# Minibinder interface chemistry on a SpoVT-AbrB domain-containing protein

This site on a SpoVT-AbrB domain-containing protein mixes greasy side chains with charged ones and with exposed backbone. A binder has to cover the nonpolar surface without stranding polar groups that would otherwise be in water.

Target sequence: MPQITKGGKFIFGISHIREDLTIQIPKQAIHEYALADIENIILITESKATGGFCITTYPLLSSSKLCHILTNCPQLREQTLPMGKLITYKGRGYTWVPIGEGGMISLTPELMKALRLQVHSELLAIRSSNIAFTMEAKGPLWEKAQAFNGEITRY

Starting minibinder, 77 residues: NKEELEMQMLIVINQFDFGEEFIDLPDTKREMKEILKELFKDNPEALKEVESVSSGNLSIDVKKFKKIFEKYYKELQ

Predicted starting complex, target first:
Amino acid sequence: MPQITKGGKFIFGISHIREDLTIQIPKQAIHEYALADIENIILITESKATGGFCITTYPLLSSSKLCHILTNCPQLREQTLPMGKLITYKGRGYTWVPIGEGGMISLTPELMKALRLQVHSELLAIRSSNIAFTMEAKGPLWEKAQAFNGEITRY
Amino acid sequence: NKEELEMQMLIVINQFDFGEEFIDLPDTKREMKEILKELFKDNPEALKEVESVSSGNLSIDVKKFKKIFEKYYKELQ
């Protein structure tokens, strides 16, 4: 079930980490967050309870009440931070990674280790807000999605 | 159906736990209340707790809905 509730709560699908460390972002998330027109995304660390990461974009973050993240993290804003290198700001990890044609994002081995992800990890893609979505790697919701009797698109 | 409502509630909780600054709290509060009322429609004790949530603070109200879900969720099993 790609949409569970009206008003903004939605499962986009289940992605997996490929052997080349790429991840296909689900089609509806590409559309909703305007990912087709950008070259890089911002990756935010998730909790150990859910694992995985959250995704936003420079336009979405800069136009939101969270724009202070870019103001106070110039290495992230200017992309002078190495690709996939995590920095800590107010208790959360932030980095950027490229997004290719068709919504394929690329991780690095170091980022995979930092996020505790493995090749073939399955990631549940969920709308989080109007500016960001999450890719969860574990937890009660992830387990229910795996066992869900309806259809959840897999990428 | 009940399974879908449980998943919807877990989605909302995970989003809130990630960081309330990333979500729309008024919509979240409204959605949680609607989900809980349907999930616990046959549980008068739970429904009484859901209807009593009113502090005037959206973040506090969402936290109370989360606690009500966690308290009565095992009874759905």
């Amino acid at each position: 079930m790609p949409q569970i509730t009206k008003g903004g709560k939605f499962i986009f699908g289940i992605s997996h980490i490929r052997e080349d460390l790429t991840i296909q972002i689900p089609k509806q998330a590409i559309h909703e967050y305007a990912l087709a027109d950008i070259e890089n995304i911002i990756l935010i660390t998730e909790s150990k309870a859910t694992g995985g990461f959250c995704i936003t974009t420079y336009p979405l973050l800069s136009s939101s009440k969270l724009c202070h993240i870019l103001t106070n993290c110039p290495q992230l804003r200017e992309q002078t931070l190495p690709m996939g290198k995590l920095i800590t700001y107010k208790g959360r990890g932030y980095t950027w990674v490229p997004i290719g044609e068709g919504g394929m994002i690329s991780l690095t081995p170091e980022l995979m280790k930092a996020l505790r992800l493995q090749v073939h990890s399955e990631l549940l893609a969920i709308r989080s807000s109007n500016i960001a979505f999450t890719m969860e790697a574990k937890g009660p919701l992830w387990e229910k999605a795996q066992a869900f009797n309806g259809e959840i698109t897999r990428y | 159906n009940k399974e879908e409502l449980e998943m919807q509630m877990l989605i909302v909780i995970n989003q809130f736990d990630f960081g309330e600054e990333f979500i729309d709290l008024p919509d979240t509060k409204r959605e949680m209340k609607e989900i809980l009322k349907e999930l616990f429609k046959d549980n008068p004790e739970a429904l009484k707790e859901v209807e009593s949530v009113s502090s005037g603070n959206l973040s506090i109200d969402v936290k109370k809905f989360k606690k009500i879900f966690e308290k009565y969720y095992k009874e759905l099993q």

All structures and outcomes here come from computation, and no affinity is measured. Each candidate is compared with the parent, the best design up to that point. Mutations are always in the binder, and the partners they contact belong to the target.

## 1. Q8N, L10F, E21K, E31K

In the binder's first helix, Gln8 touches target Ile4 and Thr5, and Leu10 touches Pro140 and Leu141. Loop residue Glu21 rests on target Leu66, while Glu31 in helix 2 forms a salt bridge with target Lys9.

For this mutant, predicted target binding is diminished. No reliable pose emerges, so new contacts cannot be read. Turning Lys9's partner positive is one plausible cost among the four changes.

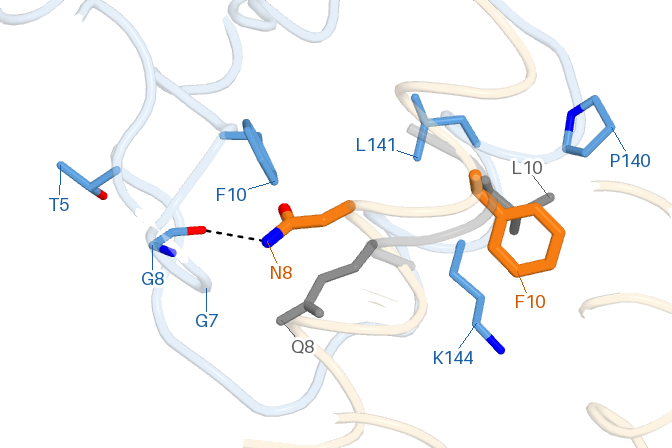
Q8N and L10F with target Thr5, Phe10, Pro140 and Leu141; in close-ups, old side chains are gray, new ones orange and target residues blue. Dashes in these pictures mark polar contacts in a single prediction; the text goes by what most predictions agree on, which may be fewer bonds.

## 2. Q8M, I11V

Gln8, beside target Ile4 and Thr5, becomes nonpolar. Binder Ile11, which lies against target Lys9, Ile11 and Leu141, loses a carbon.

Our model suggests that the pair enhances recognition of the target. Met8 and Val11 both meet target Phe10, and Val11 also reaches Ile126 while keeping Ile11 and Leu141. Binder Val12 shifts from Lys9 to Phe10, and Glu21 gains a salt bridge with target Arg92. Nonpolar packing around Phe10 probably helps, though neither mutation can be credited alone. Both carry forward.

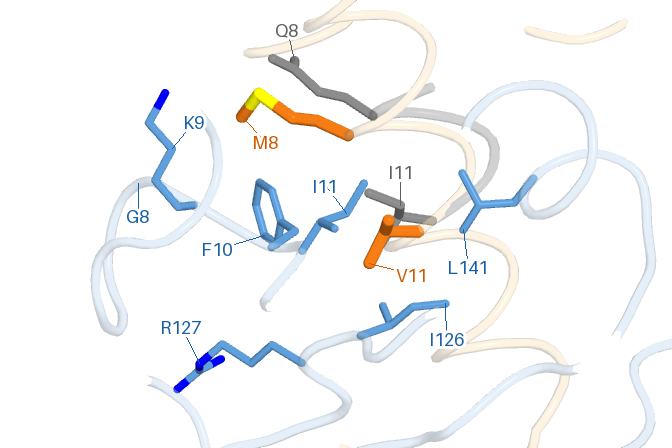
I11V and Q8M with target Lys9, Phe10, Ile11, Ile126 and Leu141.

## 3. E21D, E34L

Binder Glu21 touches target Leu66 and pairs with Arg92. Glu34, in helix 2, has no lasting partner.

Here is the call for these mutations: predicted binding is down. Asp21 only grazes target Lys65 and Leu66, without the salt bridge, and Leu34 merely brushes Pro2 and Gln3. Binder Val12 also leaves Phe10. In this background, a charge pair seems to be traded for very little packing.

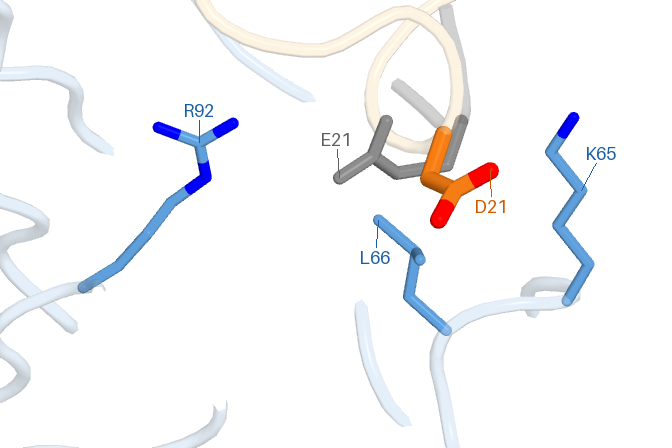
E21D with target Lys65, Leu66 and Arg92.

## 4. E3V, N14M

Both sites are in helix 1, where Glu3 leans on target Phe148 and Asn14 hydrogen-bonds to target Glu136.

This candidate is predicted to bind more loosely than the parent. Val3 finds no stable partner, and Met14 lies against target Ile126 and Thr134 but cannot replace the hydrogen bond. The Arg92 salt bridge goes too. The added nonpolar contact apparently fails to repay these losses.

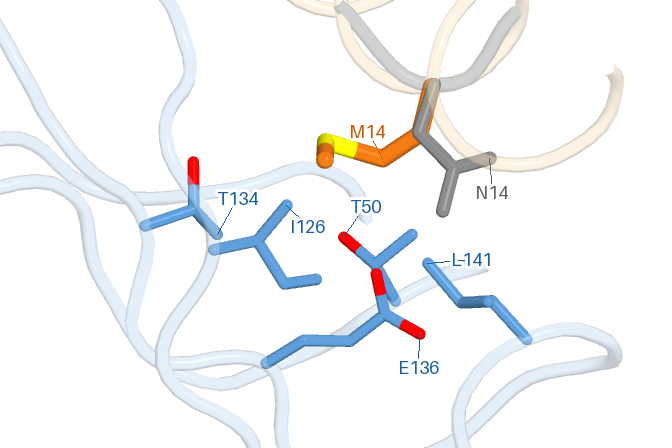
N14M with target Ile126, Thr134 and Glu136.

## 5. L58D

Leu58 sits in binder helix 4 and makes no sustained contact with the target.

For mutant L58D, modelled binding is diminished. Asp58 stays off the target as well, yet binder Val12 loses Phe10. The contacts do not show why; replacing leucine with a charged, poor helix former may disturb the binder's own fold.

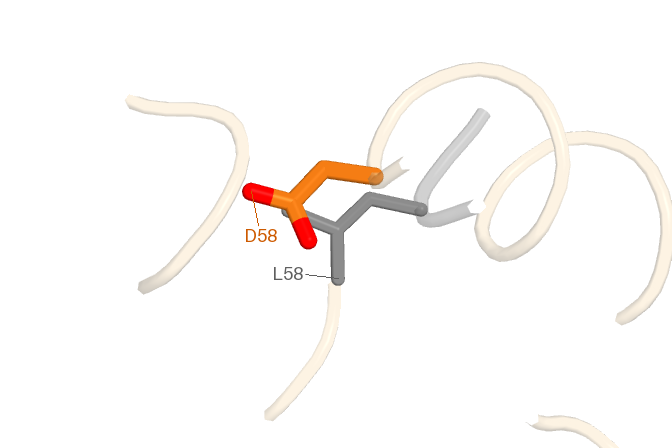
L58D, with no target residue near enough to draw.

## 6. E3S, V12A, F18Y, E21D

Glu3 touches target Phe148, Val12 touches Phe10, and Glu21 meets Leu66 and Arg92. Phe18, late in helix 1, nestles against target Glu46, Cys54 and Arg92, and its backbone hydrogen-bonds to Arg92.

Our model suggests that this set hinders recognition, and it cannot place the binder with confidence. Trimming three contacting side chains while adding a hydroxyl at position 18 may be too much, but the effects cannot be separated.

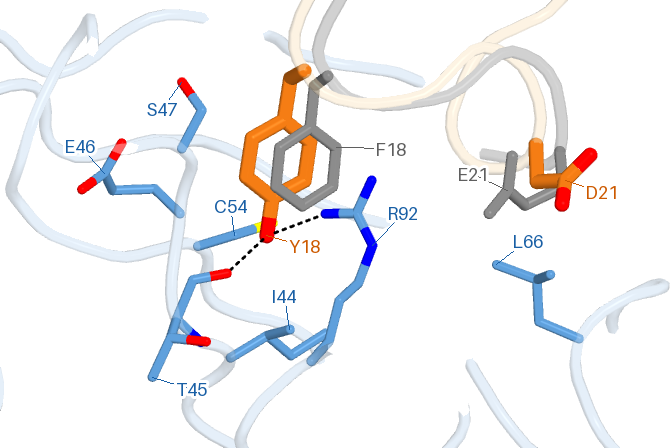
F18Y and E21D with target Ile44, Glu46, Cys54, Leu66 and Arg92.

## 7. F18L, I23L

Phe18 holds its ring against target Glu46, Cys54 and Arg92. Loop residue Ile23 makes a backbone hydrogen bond to target Lys65.

The computed call for this pair is that binding is down. Both backbone bonds survive, but Leu18 packs only against Cys54, and binder Glu21 loses its salt bridge. Leucine probably covers this patch less well than a broad, flat ring.

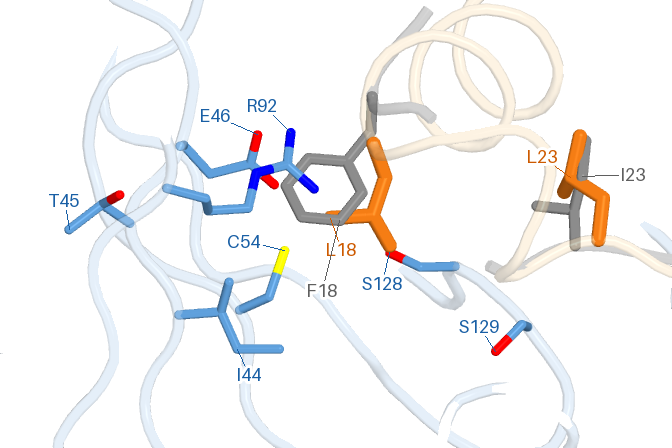
F18L and I23L with target Ile44, Glu46, Cys54, Arg92 and Ser129.

## 8. M7F, V11L, N14S, I23K

Met7, in helix 1, touches target Lys144, Ala145 and Phe148, while Val11 sits among target Phe10, Ile11, Ile126 and Leu141. Asn14 bonds to Glu136, and the Ile23 backbone to Lys65.

Expected binding is looser than the parent's. Phe7 adds target Met1, Ile11 and Leu141, Ser14 keeps the Glu136 bond, and Lys23 bonds to the Ser128 backbone instead of Lys65. However, binder residues 8, 11 and 12 all lose target Phe10. The bulkier side chains may shift the helix off that ring.

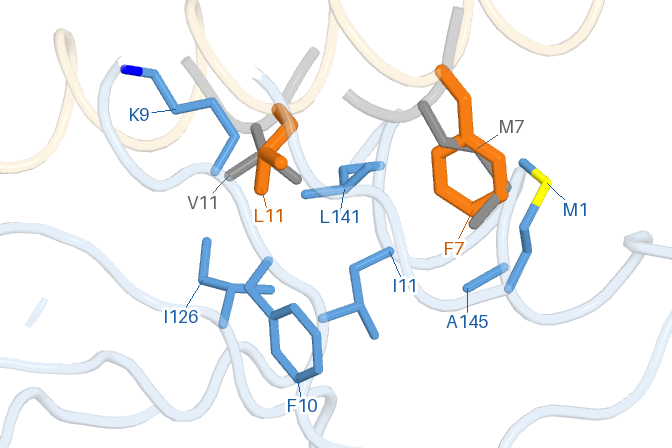
M7F and V11L with target Met1, Phe10, Ile11, Ile126, Leu141 and Ala145.

## 9. V12L, Q15A, F16Y, E21D

Val12 touches target Phe10. Gln15 lies against target Arg127 and Ser128 and hydrogen-bonds to the Arg127 backbone. Phe16 has no regular partner, and Glu21 meets Leu66 and Arg92.

For this mutant, predicted binding is greatly enhanced. Leu12 stays on Phe10, Ala15 keeps only Ser128, and Tyr16 remains off the target. Asp21 retains Leu66 and the salt bridge, unlike in candidate 3. Elsewhere, binder Met7 gains Leu141, Leu10 gains Lys144 and Phe18 regains Ile44.

Leucine and alanine both favor helices, and a small residue at 15 may let the helix settle closer. No single mutation is isolated, and all four carry forward.

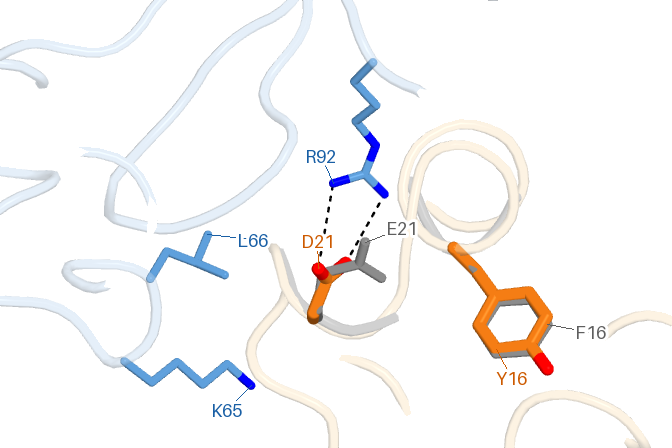
E21D and F16Y with target Lys65, Leu66 and Arg92.

## 10. M7K, L12I, N14H, F22M

Met7 contacts target Ile11, Leu141, Lys144 and Phe148, Leu12 contacts Phe10, and Asn14 bonds to Glu136. Loop residue Phe22 covers target Ile44, Leu66 and Arg92, with a backbone hydrogen bond to Ser129.

Our model suggests that these mutations severely hinder recognition. It yields no trustworthy complex to inspect. Likely suspects are a positive charge in a greasy patch beside target Lys144 and the loss of the ring at 22.

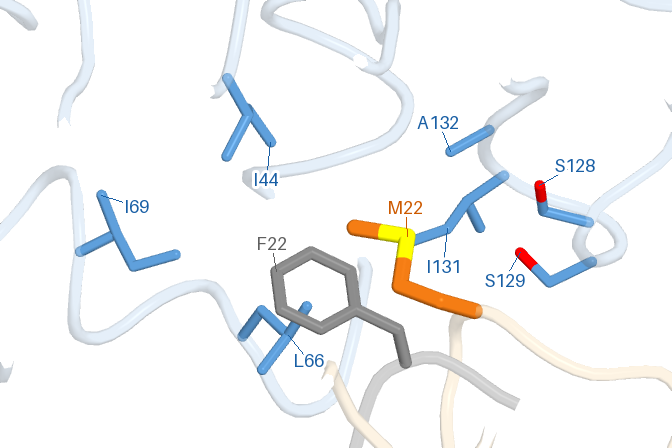
F22M with target Ile44, Leu66, Ile69, Ser129 and Ile131.

## 11. M8Q, E38I

Met8, which touches target Ile4 and Phe10, reverts to glutamine. Glu38, in helix 2, has no consistent contact.

The call here is that predicted binding is down. Gln8 keeps Phe10 but not Ile4, and Ile38 only skims target Met1. Binder Asp21 also loses Leu66 and Arg92. Methionine seems to suit these nonpolar neighbors better than an amide, although E38I could contribute.

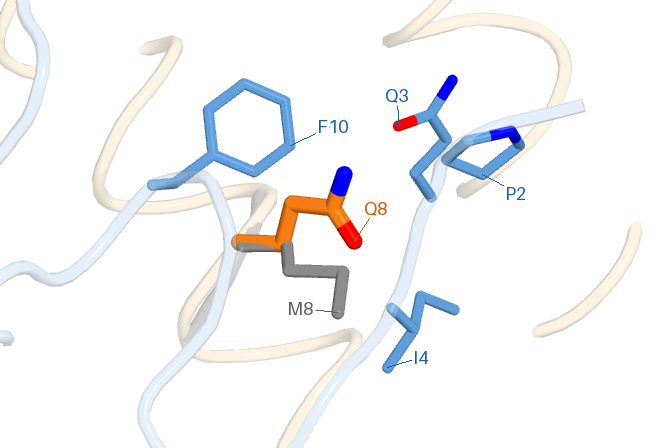
M8Q with target Pro2, Gln3, Ile4 and Phe10.

## 12. E3Y, A15L, F18E, D21W

Glu3 touches target Phe148 and Ala15 touches Ser128. Phe18 rests on target Ile44, Glu46 and Cys54, while Asp21 meets Leu66 and pairs with Arg92.

This candidate is modelled to bind much more loosely. Tyr3 adds target Lys144, Leu15 stays on Ser128, and Trp21 spreads over Ile44, Leu66 and Arg92 without a salt bridge. Glu18 hydrogen-bonds to target Ser47 and Thr50 but sits close to the like-charged Glu46. That repulsion and the missing ring plausibly outweigh the new contacts.

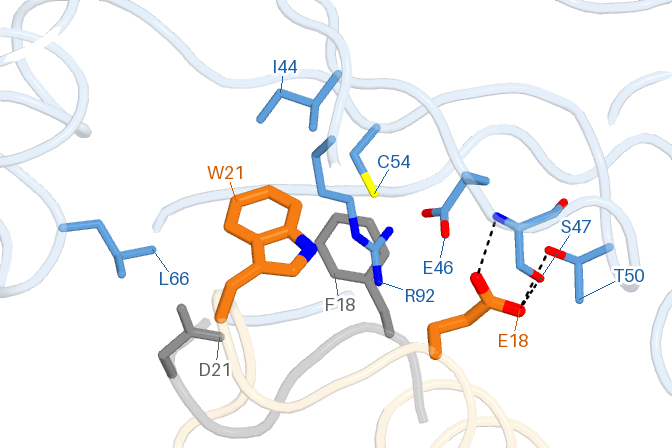
F18E and D21W with target Ile44, Glu46, Ser47, Thr50, Leu66 and Arg92.

## 13. K74P

Lys74 lies in a loop near the binder's C-terminus and has no persistent target partner.

For mutant K74P, computed binding is enhanced. Pro74 does not engage the target either, but binder Leu76 now touches target Lys144, which Leu10 releases. Proline restricts the backbone and may steer the tail toward the target, an indirect and uncertain explanation. The mutation carries forward.

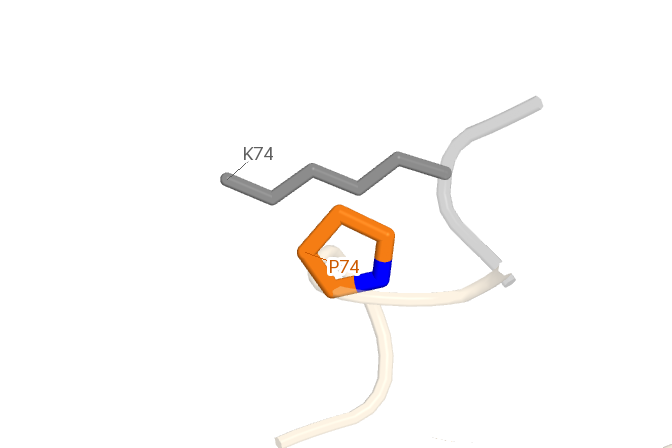
K74P, with the old binder laid onto the new pose and no target residue near enough to draw.

## 14. E6Q, F22V

Glu6, in helix 1, forms a salt bridge with target Lys144. Phe22 covers target Ile44, Leu66 and Arg92, and its backbone bonds to Ser129.

Our model suggests that the pair strongly hinders recognition. Gln6 offers Lys144 only a neutral hydrogen bond. Val22 touches Leu66, Ser129 and Ile131 but gives up Ile44, Arg92 and the backbone bond. Either the missing charge or the smaller side chain could drive the drop.

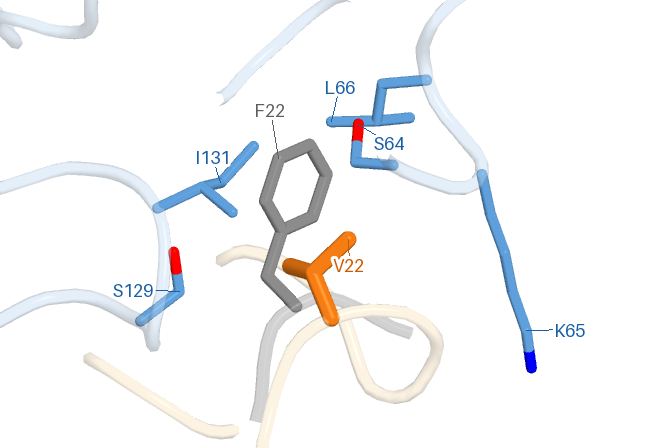
F22V with target Lys65, Leu66, Ser129 and Ile131, the old binder laid onto the new pose.

## 15. M7L, L10W

Met7 reaches target Ile4, Leu141, Lys144, Ala145 and Phe148. A helical turn along, Leu10 touches target Leu141.

The call for this pair is that predicted binding is sharply down. Leu7 contacts target Ile11, Lys144 and Phe148, and Trp10 lies on Lys144, so both leave Leu141. Binder Glu6 and Leu76 lose Lys144. The large indole may crowd that lysine, while branched leucine may fit less readily than flexible methionine.

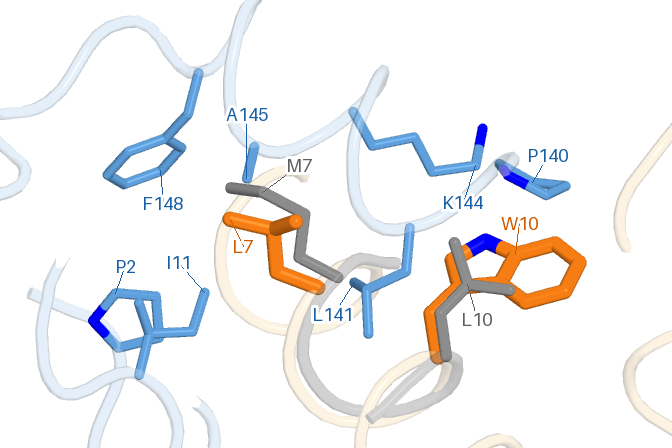
M7L and L10W with target Ile11, Leu141, Lys144, Ala145 and Phe148.

## 16. E4R, V11A, E31Q, E38P

In helix 1, Glu4 touches target Ile4 and Phe148, and Val11 meets Phe10, Ile126 and Leu141. In helix 2, Glu31 grazes target Phe10 and Glu38 has no firm partner.

Predicted binding is far looser than the parent's. Arg4 and Pro38 hold no stable target contact, Gln31 touches Ile4 and Phe10, and Ala11 keeps only Phe10. Alanine probably underfills its pocket, and proline may also disrupt helix 2.

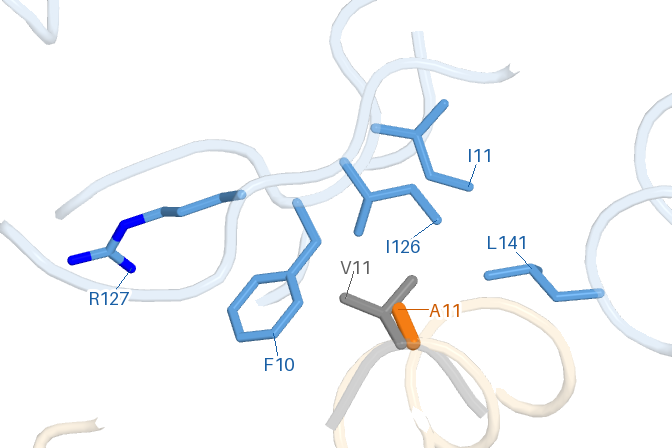
V11A with target Phe10, Ile11, Ile126 and Leu141.

## What this target wants

Candidate 13 is the best overall, with a confidently modelled interface and predicted binding far better than the start's. It carries Q8M, I11V, V12L, Q15A, F16Y, E21D and K74P.

Its sequence: NKEELEMMMLVLINAYDFGEDFIDLPDTKREMKEILKELFKDNPEALKEVESVSSGNLSIDVKKFKKIFEKYYPELQ

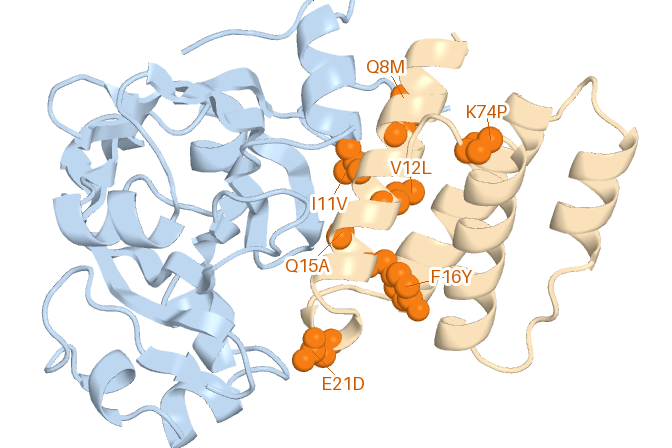
The final complex, with the target pale blue, the binder pale orange and side chains that differ from the start as orange spheres.

Most mutations come in groups, so preferences at single positions are inferences. The predictions favor a nonpolar face on helix 1, with Met7 and Leu10 over target Leu141, and Met8, Val11 and Leu12 around target Phe10. Position 11 appears to need moderate size, enough to reach Ile126 and Leu141 while staying on Phe10. Small Ala15 fits beside target Ser128.

Phenylalanine is favored at both 18 and 22, covering the target's Ile44, Cys54, Leu66 and Arg92 patch while the backbone makes hydrogen bonds. The favored polar partners are binder Glu6 for target Lys144 and Asn14 for Glu136. An acid at 21 can pair with Arg92, although that bridge is absent from the final model. Away from the interface, the predictions favor keeping Leu58 and placing proline at 74.

They disfavor an acid beside target Glu46, a positive charge at binder position 7, extra bulk at 7, 10 or 11, and the loss of either aromatic ring at 18 or 22.